# Shaping a minibinder against 5-formyltetrahydrofolate cyclo-ligase

The target is 5-formyltetrahydrofolate cyclo-ligase, an enzyme of folate metabolism, from *Fannyhessea vaginae*.

Target sequence: MYYKDVRCALGTQKRYESDSKIISNFVQSSIYHKAQSVCLYYSFAEEINTHTLASRVLVDQKQLILPRVNKTCHDLDFYRVQDLSTLCKGTFGIFEPSRESSSLIDITQIATCDKSMVVVVPGLVFDKFGYRLGYGAGYYDRILDKLSRVAYVTTVGLCRAQTLLDDLHALHLVEAHDRPVDVVITQTSMYDTTIKLS

Starting binder, 81 residues: QSEESIIDFIKVLIEIFEYYDEFSDDSIKQLAKMFKKLKKFLSKKKSRKQIQQAAEALEDGDFDKVIQILKEMRKELKEEQ

A model of the two together, with the target as the first chain:
């Protein structure tokens, strides 16, 4: 018990430090600077911590877009959020946009008009080609597929270097309908994944 | 698929279970699926049994046992190179 408790505390601080560096690398990128709209997930549990990033998007006067699971259609609804204090805890303790205090939007319409949208996609594991494992069994694959027919969206995976793999196809863990992100950012590196596959 | 790719994936899995102390239910389901998919690509009967036992331990929430099994697997796979 003693070693596990100490290890958990050290692991939590190490993740916090790594996540802060990952967010700093993203915010300093030309991708972020050029973006007028930033679609984020609001992080939970083991996910890369996006809470300070959500605040930064608003401070930078960019449009902040957050998802909410639509349980009826098993899909994501997207909301423009102007005030993070209005986020509500949902059924599983996950903070999500309030329908009363935030505006439902059509993300594909915004992407078509804006020509400078960034979508940050969650993943437990990424590879250097932008493929991911974990989280949501295809929610993001469906939105990435929909957005692929709409120009001027940049998709970004935030990943701890410790959980970055070389190639998920070599492990046969990528399926035909899986969509890669355009860029993977770690605390130490940035990988543009479009060069080899486009 | 090289043995080196499998060894590296097991290393990442160990890292996940050693440093992440909270997991969503969706993450657990996805990891269990990954273990079952990985089983097909392990050539040795012992390794396939080990990954099946790790998947069962994961579904039971016994992360210490998952780590133990994965470390044994990685050691044995590295020794065979």
């Amino acid at each position: 018990m003693y070693y596990k408790d100490v290890r958990c505390a050290l692991g939590t601080q190490k993740r916090y430090e790594s996540d802060s560096k990952i967010i700093s690398n993203f915010v300093q990128s030309s991708i972020y600077h050029k973006a007028q709209s930033v679609c984020l997930y609001y992080s939970f549990a083991e996910e890369i911590n996006t809470h300070t990033l959500a605040s930064r998007v608003l401070v930078d006067q960019k449009q902040l877009i957050l998802p909410r699971v639509n349980k009826t259609c098993h899909d994501l609804d997207f909301y423009r959020v102007q005030d993070l204090s209005t986020l509500c805890k949902g059924t599983f303790g996950i903070f999500e946009p309030s329908r009363e205090s935030s505006s439902l939007i059509d993300i594909t319409q915004i992407a078509t008009c804006d020509k400078s949208m960034v979508v940050v996609v969650p993943g437990l594991v990424f590879d250097k080609f932008g493929y991911r494992l974990g989280y949501g069994a295809g929610y993001y694959d469906r939105i990435l597929d929909k957005l692929s027919r709409v120009a001027y969206v940049t998709t970004v995976g935030l990943c701890r270097a410790q959980t970055l793999l070389d190639d998920l196809h070599a492990l046969h863990l990528v399926e035909a309908h899986d969509r890669p992100v355009d860029v993977v950012i770690t605390q130490t590196s940035m990988y543009d994944t479009t060069i080899k596959l486009s | 698929q090289s043995e080196e790719s499998i060894i590296d994936f097991i290393k990442v899995l160990i890292e996940i279970f050693e440093y992440y102390d909270e997991f969503s239910d969706d993450s657990i389901k996805q990891l269990a699926k990954m273990f079952k998919k990985l089983k097909k690509f392990l050539s040795k009967k012992k390794s396939r049994k080990q990954i099946q036992q790790a998947a069962e331990a994961l579904e039971d929430g016994d992360f210490d046992k998952v780590i133990q099994i994965l470390k044994e697997m990685r050691k044995e796979l590295k020794e065979e190179q």

The site on the target combines a hydrophobic surface (L124, L133, L165, L171, L173) with charged residues such as K4, R15, E46 and E175. The binder meets it mainly through helices 1 and 2 and the loop between them.

All structures and binding changes described here are computed, and none is measured. Each design makes replacements in the template, the best binder so far.

## 1. D26E

Binder D26, in helix 2, hydrogen-bonds to the backbone of target G136. With glutamate there, computed binding is about the same, so the template stays. The longer side chain loses the bond and only grazes target A137, suggesting that the bond contributes little.

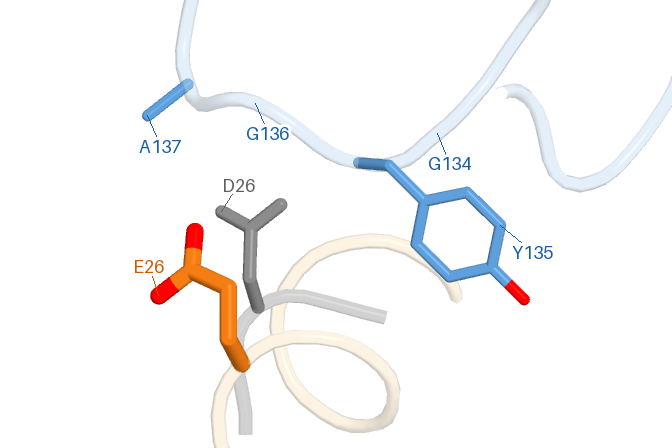
D26E near target G136 and A137, with the old side chain gray, the new one orange and target residues blue. Here and below, any dashes link polar atoms that lie close in one sampled model; the text counts only contacts that most of the models share.

## 2. S5D, I16A, E22F

In helix 1, S5 grazes target A170 and L171, and I16 rests on L124 and T163; loop residue E22 meets target A45. The combination is a poorer predicted binder. D5 sits closer to its partners and F22 keeps A45, but A16 hardly reaches T163. Lost hydrophobic bulk is a plausible cause.

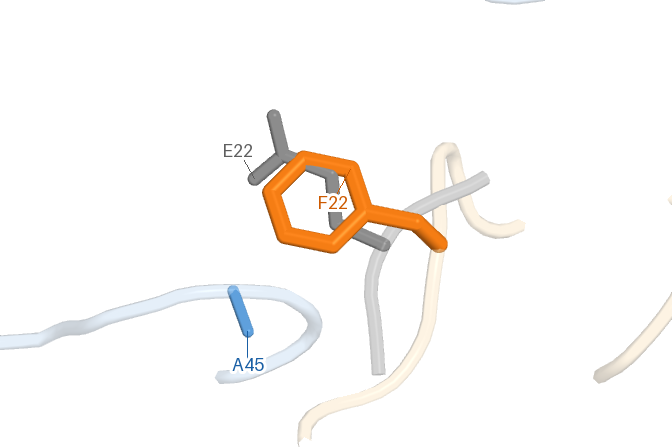
E22F beside target A45.

## 3. Y20I, L31R, K37Q

Loop residue Y20 contacts target R15, E46 and L124 and hydrogen-bonds to R160. In helix 2, L31 covers target L124, while K37 touches L173 and pairs with E175. Computed binding goes down. I20 keeps only E46, R31 leaves L124, and Q37 loses the salt bridge. Placing a charge beside a target leucine may add to these costs.

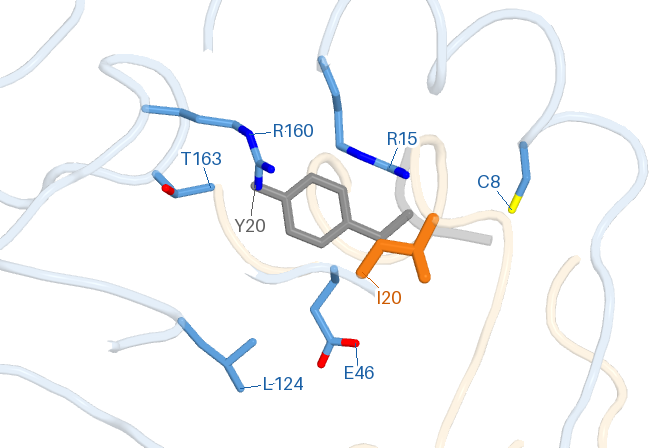
Y20I among target R15, E46, L124 and R160.

## 4. D21E

Loop residue D21 hydrogen-bonds to target T12 and forms a salt bridge with R15. Lengthening it leaves computed binding level, and the template stands. E21 keeps only the hydrogen bond, so this salt bridge appears dispensable.

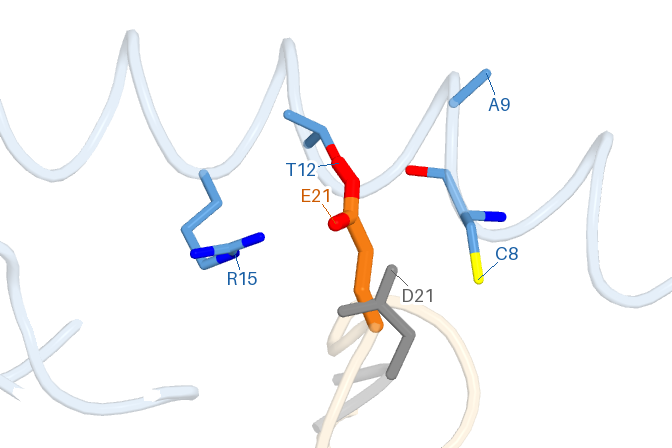
D21E near target T12 and R15.

## 5. E15D, E18Q, D26Y

In helix 1, E15 lies against target Q162 and E18 makes a backbone hydrogen bond to R7; D26 bonds to target G136. This design is a poorer predicted binder. Y26 engages target Y135, but D15 barely reaches Q162, Q18 has no lasting contact, and binder Y19 loses its bond to target R15. The losses along helix 1 probably outweigh the gain.

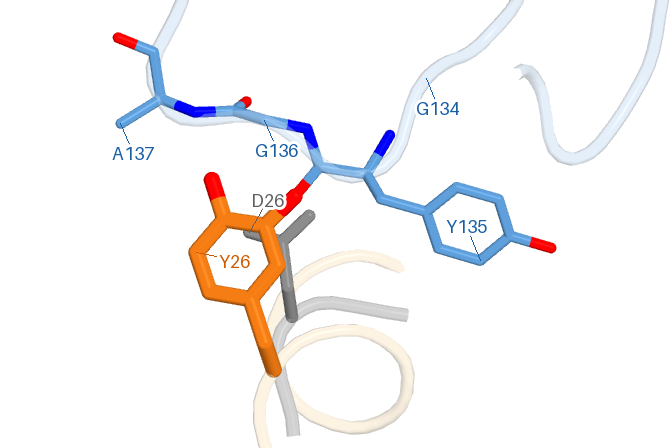
D26Y near target Y135 and G136.

## 6. F41Q

F41, in helix 2, rests against target H172. With glutamine, computed binding goes up, and this design becomes the template. Q41 still meets H172, while binder I16 slips off target L124. The contacts do not explain the gain, though a polar amide may suit this spot better than a phenyl ring.

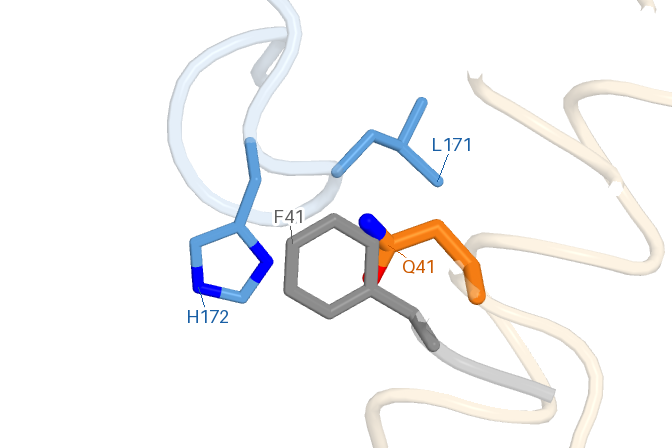
F41Q beside target L171 and H172.

## 7. Y19W, Q30N, L31I

Y19, ending helix 1, contacts target K14 and R15; in helix 2, Q30 meets target G134 and L31 covers L124. Computed binding holds steady, and nothing is carried forward. W19 adds target R160 and Q162, N30 bonds to the G134 backbone, and I31 keeps L124. Extra contacts need not improve a prediction.

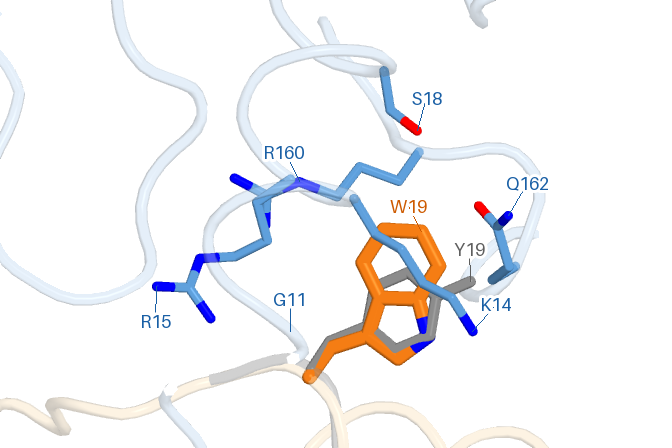
Y19W among target K14, R15, R160 and Q162.

## 8. D21Q, S27V, K37F

D21 engages target T12 and R15, S27 in helix 2 hydrogen-bonds to target E46, and K37 pairs with target E175. Replacing all three gives a poorer predicted binder. Q21 keeps T12 and adds target C8, V27 shifts to target Y135, and F37 merely brushes L173. Since design 4 tolerates losing the R15 bridge, the lost bonds to E46 and E175 are likelier causes.

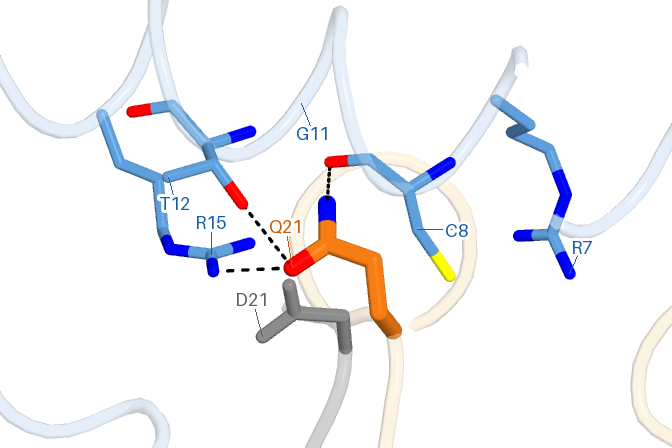
D21Q near target C8, T12 and R15.

## 9. S24E, L31T, F63Y

Loop residue S24 touches target F44 and makes a backbone hydrogen bond to E46. L31 covers target L124, and F63 in helix 4 has no stable partner. Here computed binding goes down. E24 trades the E46 bond for one to target Y135, and the smaller, more polar T31 scarcely reaches L124. Either change could be responsible.

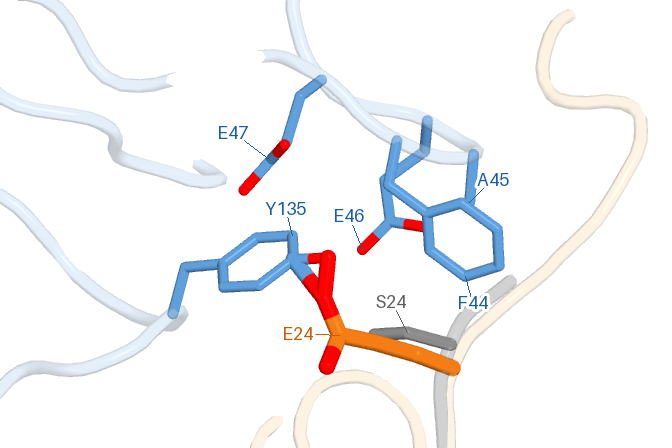
S24E near target F44, E46 and Y135.

## 10. E15Y, Y20D, S27T

E15 touches target Q162, Y20 contacts target R15, E46 and R160, and S27 bonds to E46. The result is a better predicted binder and the new template. Y15 spreads over target Q162 and T163, D20 gives up R160 but forms a salt bridge with R15, and T27 keeps its hydrogen bond while packing against E46 and Y135. The broader ring, complementary charge and added methyl group may each help; none is tested alone.

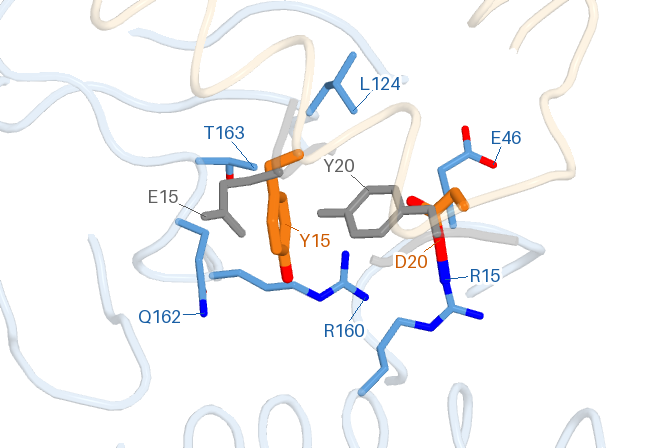
Y20D and E15Y among target R15, E46, R160, Q162 and T163.

## 11. K11T, M34V, E80Q

M34, in helix 2, lies on target L124 and L133, whereas K11 (helix 1) and E80 (helix 4) make no lasting contact. Computed binding barely moves, so the template is kept. V34 only skims L133, but binder F9 regains that leucine, perhaps compensating.

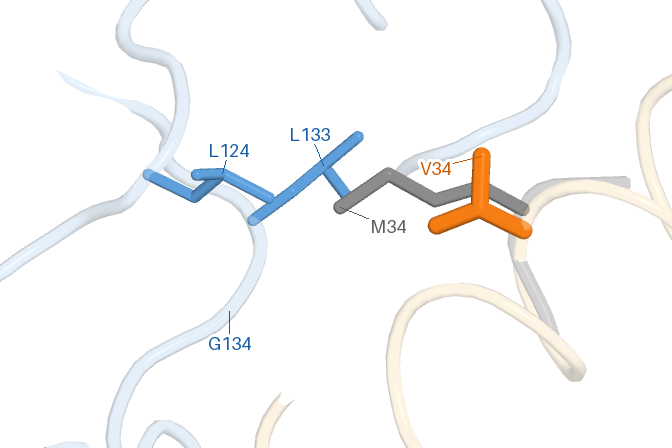
M34V near target L124 and L133.

## 12. I16F

Binder I16 sits against target L124. Computed binding goes down with phenylalanine. The ring reaches target V125 and T163 as well, but binder L31 loses L124 and T27 loses target Y135. The extra bulk may push helix 2 away.

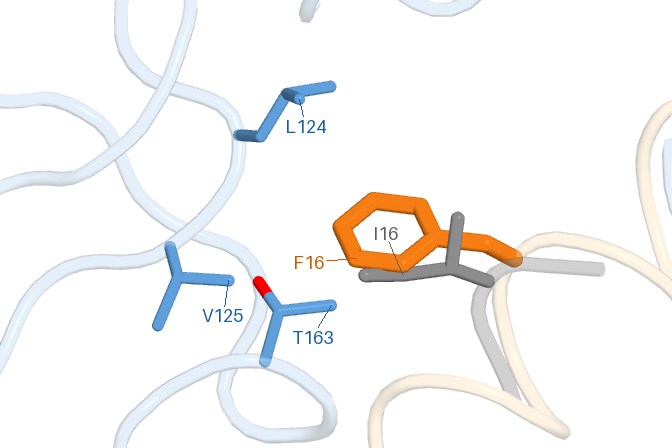
I16F among target L124, V125 and T163.

## 13. S2Q, S5H, M34V

Early in helix 1, S2 has no stable partner and S5 touches target L171; M34 covers target L124 and L133. Computed binding goes up, and all three replacements enter the template. Q2 hydrogen-bonds to the backbone of target A170, H5 lies on A170 and L171, and V34 meets target L173. M34V brings no evident gain in design 11, so the longer reach at positions 2 and 5 is the likelier explanation.

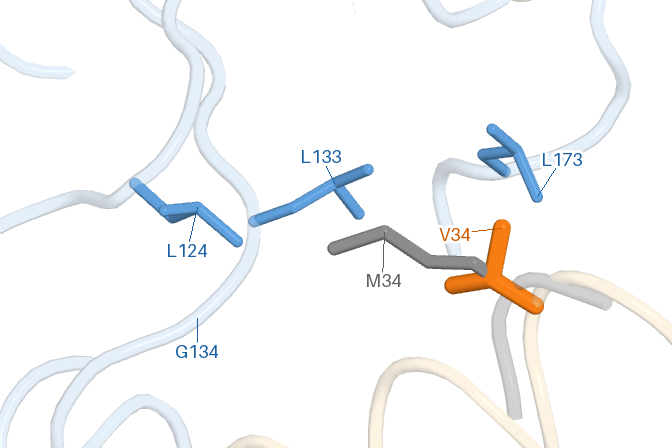
M34V near target L124, L133 and L173.

## 14. Q2E, V12T, Y15W

Along helix 1, Q2 bonds to target A170, V12 rests on target T163 and L165, and Y15 contacts target R15, Q162 and T163. These replacements make a poorer predicted binder. E2, lacking an amide donor, loses its bond. T12 puts a hydroxyl near hydrophobic L165, and W15 exchanges R15 for R160. Any of these might contribute.

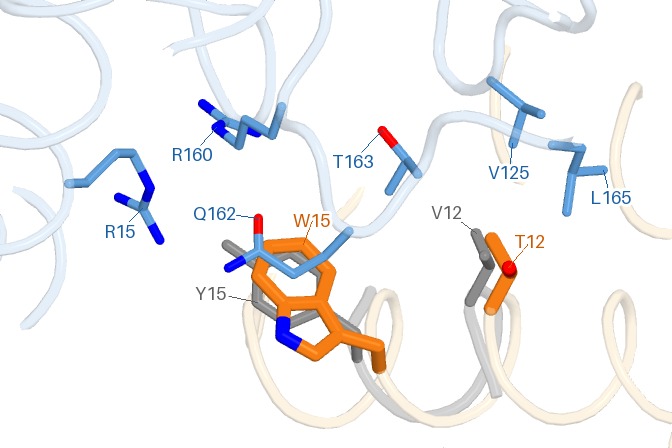
Y15W and V12T among target R15, R160, Q162, T163 and L165.

## 15. L13M, Y19Q, E22N

L13, in helix 1, has no lasting contact, Y19 touches target G11, and E22 grazes target A45 and E46. Computed binding is essentially unchanged, and the template stays. M13 brushes target V125, Q19 makes a backbone hydrogen bond to target R15, and N22 remains peripheral. These positions seem tolerant.

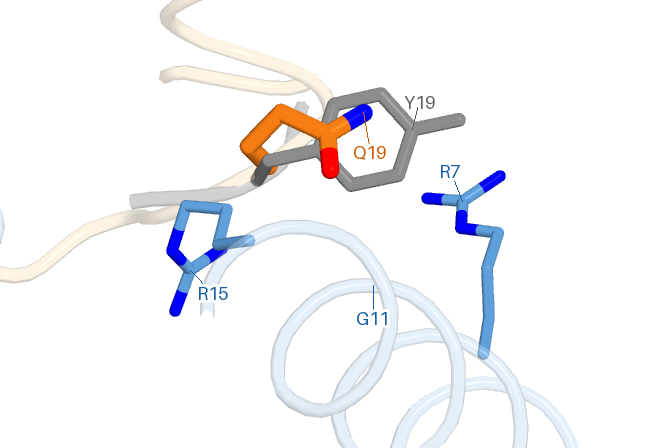
Y19Q near target R7, G11 and R15.

## 16. L38G, Q41N, D64S

L38, in helix 2, has no stable target partner. Q41 bonds to the backbone of target L171 and touches H172, and D64 in helix 4 pairs with target K4. Computed binding goes down. N41 keeps its bond but leaves H172, and S64 loses the salt bridge. Glycine may also destabilize helix 2.

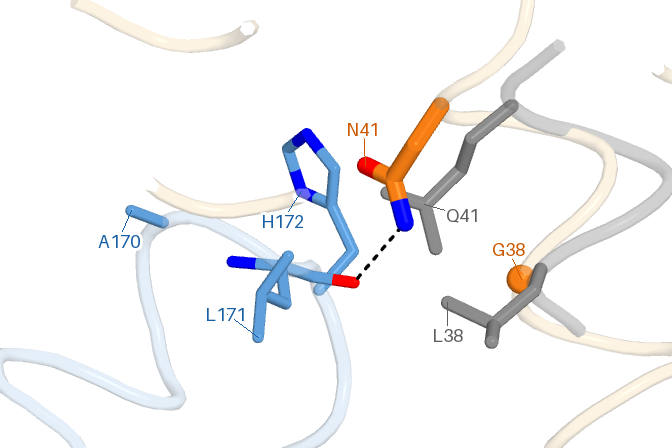
Q41N and L38G near target A170, L171 and H172.

## 17. I69T

I69, in helix 4, makes no persistent target contact. Threonine leaves computed binding about the same and is not adopted. It also stays clear of the target, which probably explains the result.

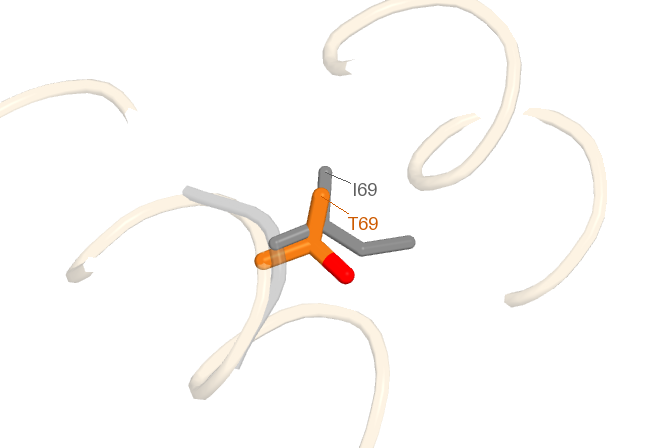
I69T, with no target residue close enough to draw.

## What this target wants

Design 13 is the best overall and a far better predicted binder than the start, with a confidently modelled interface. It carries S2Q, S5H, E15Y, Y20D, S27T, M34V and F41Q.

Final sequence: QQEEHIIDFIKVLIYIFEYDDEFSDDTIKQLAKVFKKLKKQLSKKKSRKQIQQAAEALEDGDFDKVIQILKEMRKELKEEQ

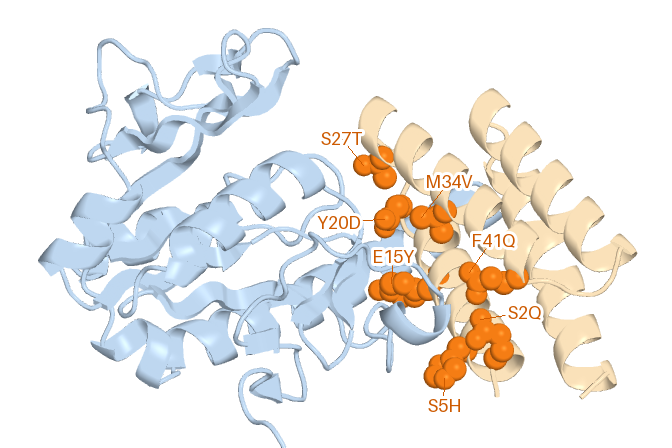
The final complex, with the target pale blue, the binder pale orange and side chains that differ from the start as orange spheres.

The predictions favor a hydrophobic center, with binder F9, V12, I16, L31 and V34 covering the target's leucines. Positions 16 and 31 appear to need medium-sized aliphatic side chains.

Around that center, they favor polar side chains with enough reach: binder Q2, H5 and Q41 along target A170 to H172, Y15 over target Q162 and T163, and a small hydroxyl-bearing residue at 27. Binder D20, K37 and D64 complement the charges of target R15, E175 and K4, respectively.

The predictions argue most directly against phenylalanine at binder position 16. Less certainly, because the replacements come in groups, they discourage shrinking 16, making 12 or 31 polar, removing the charge at 37 or 64, and putting glycine in helix 2.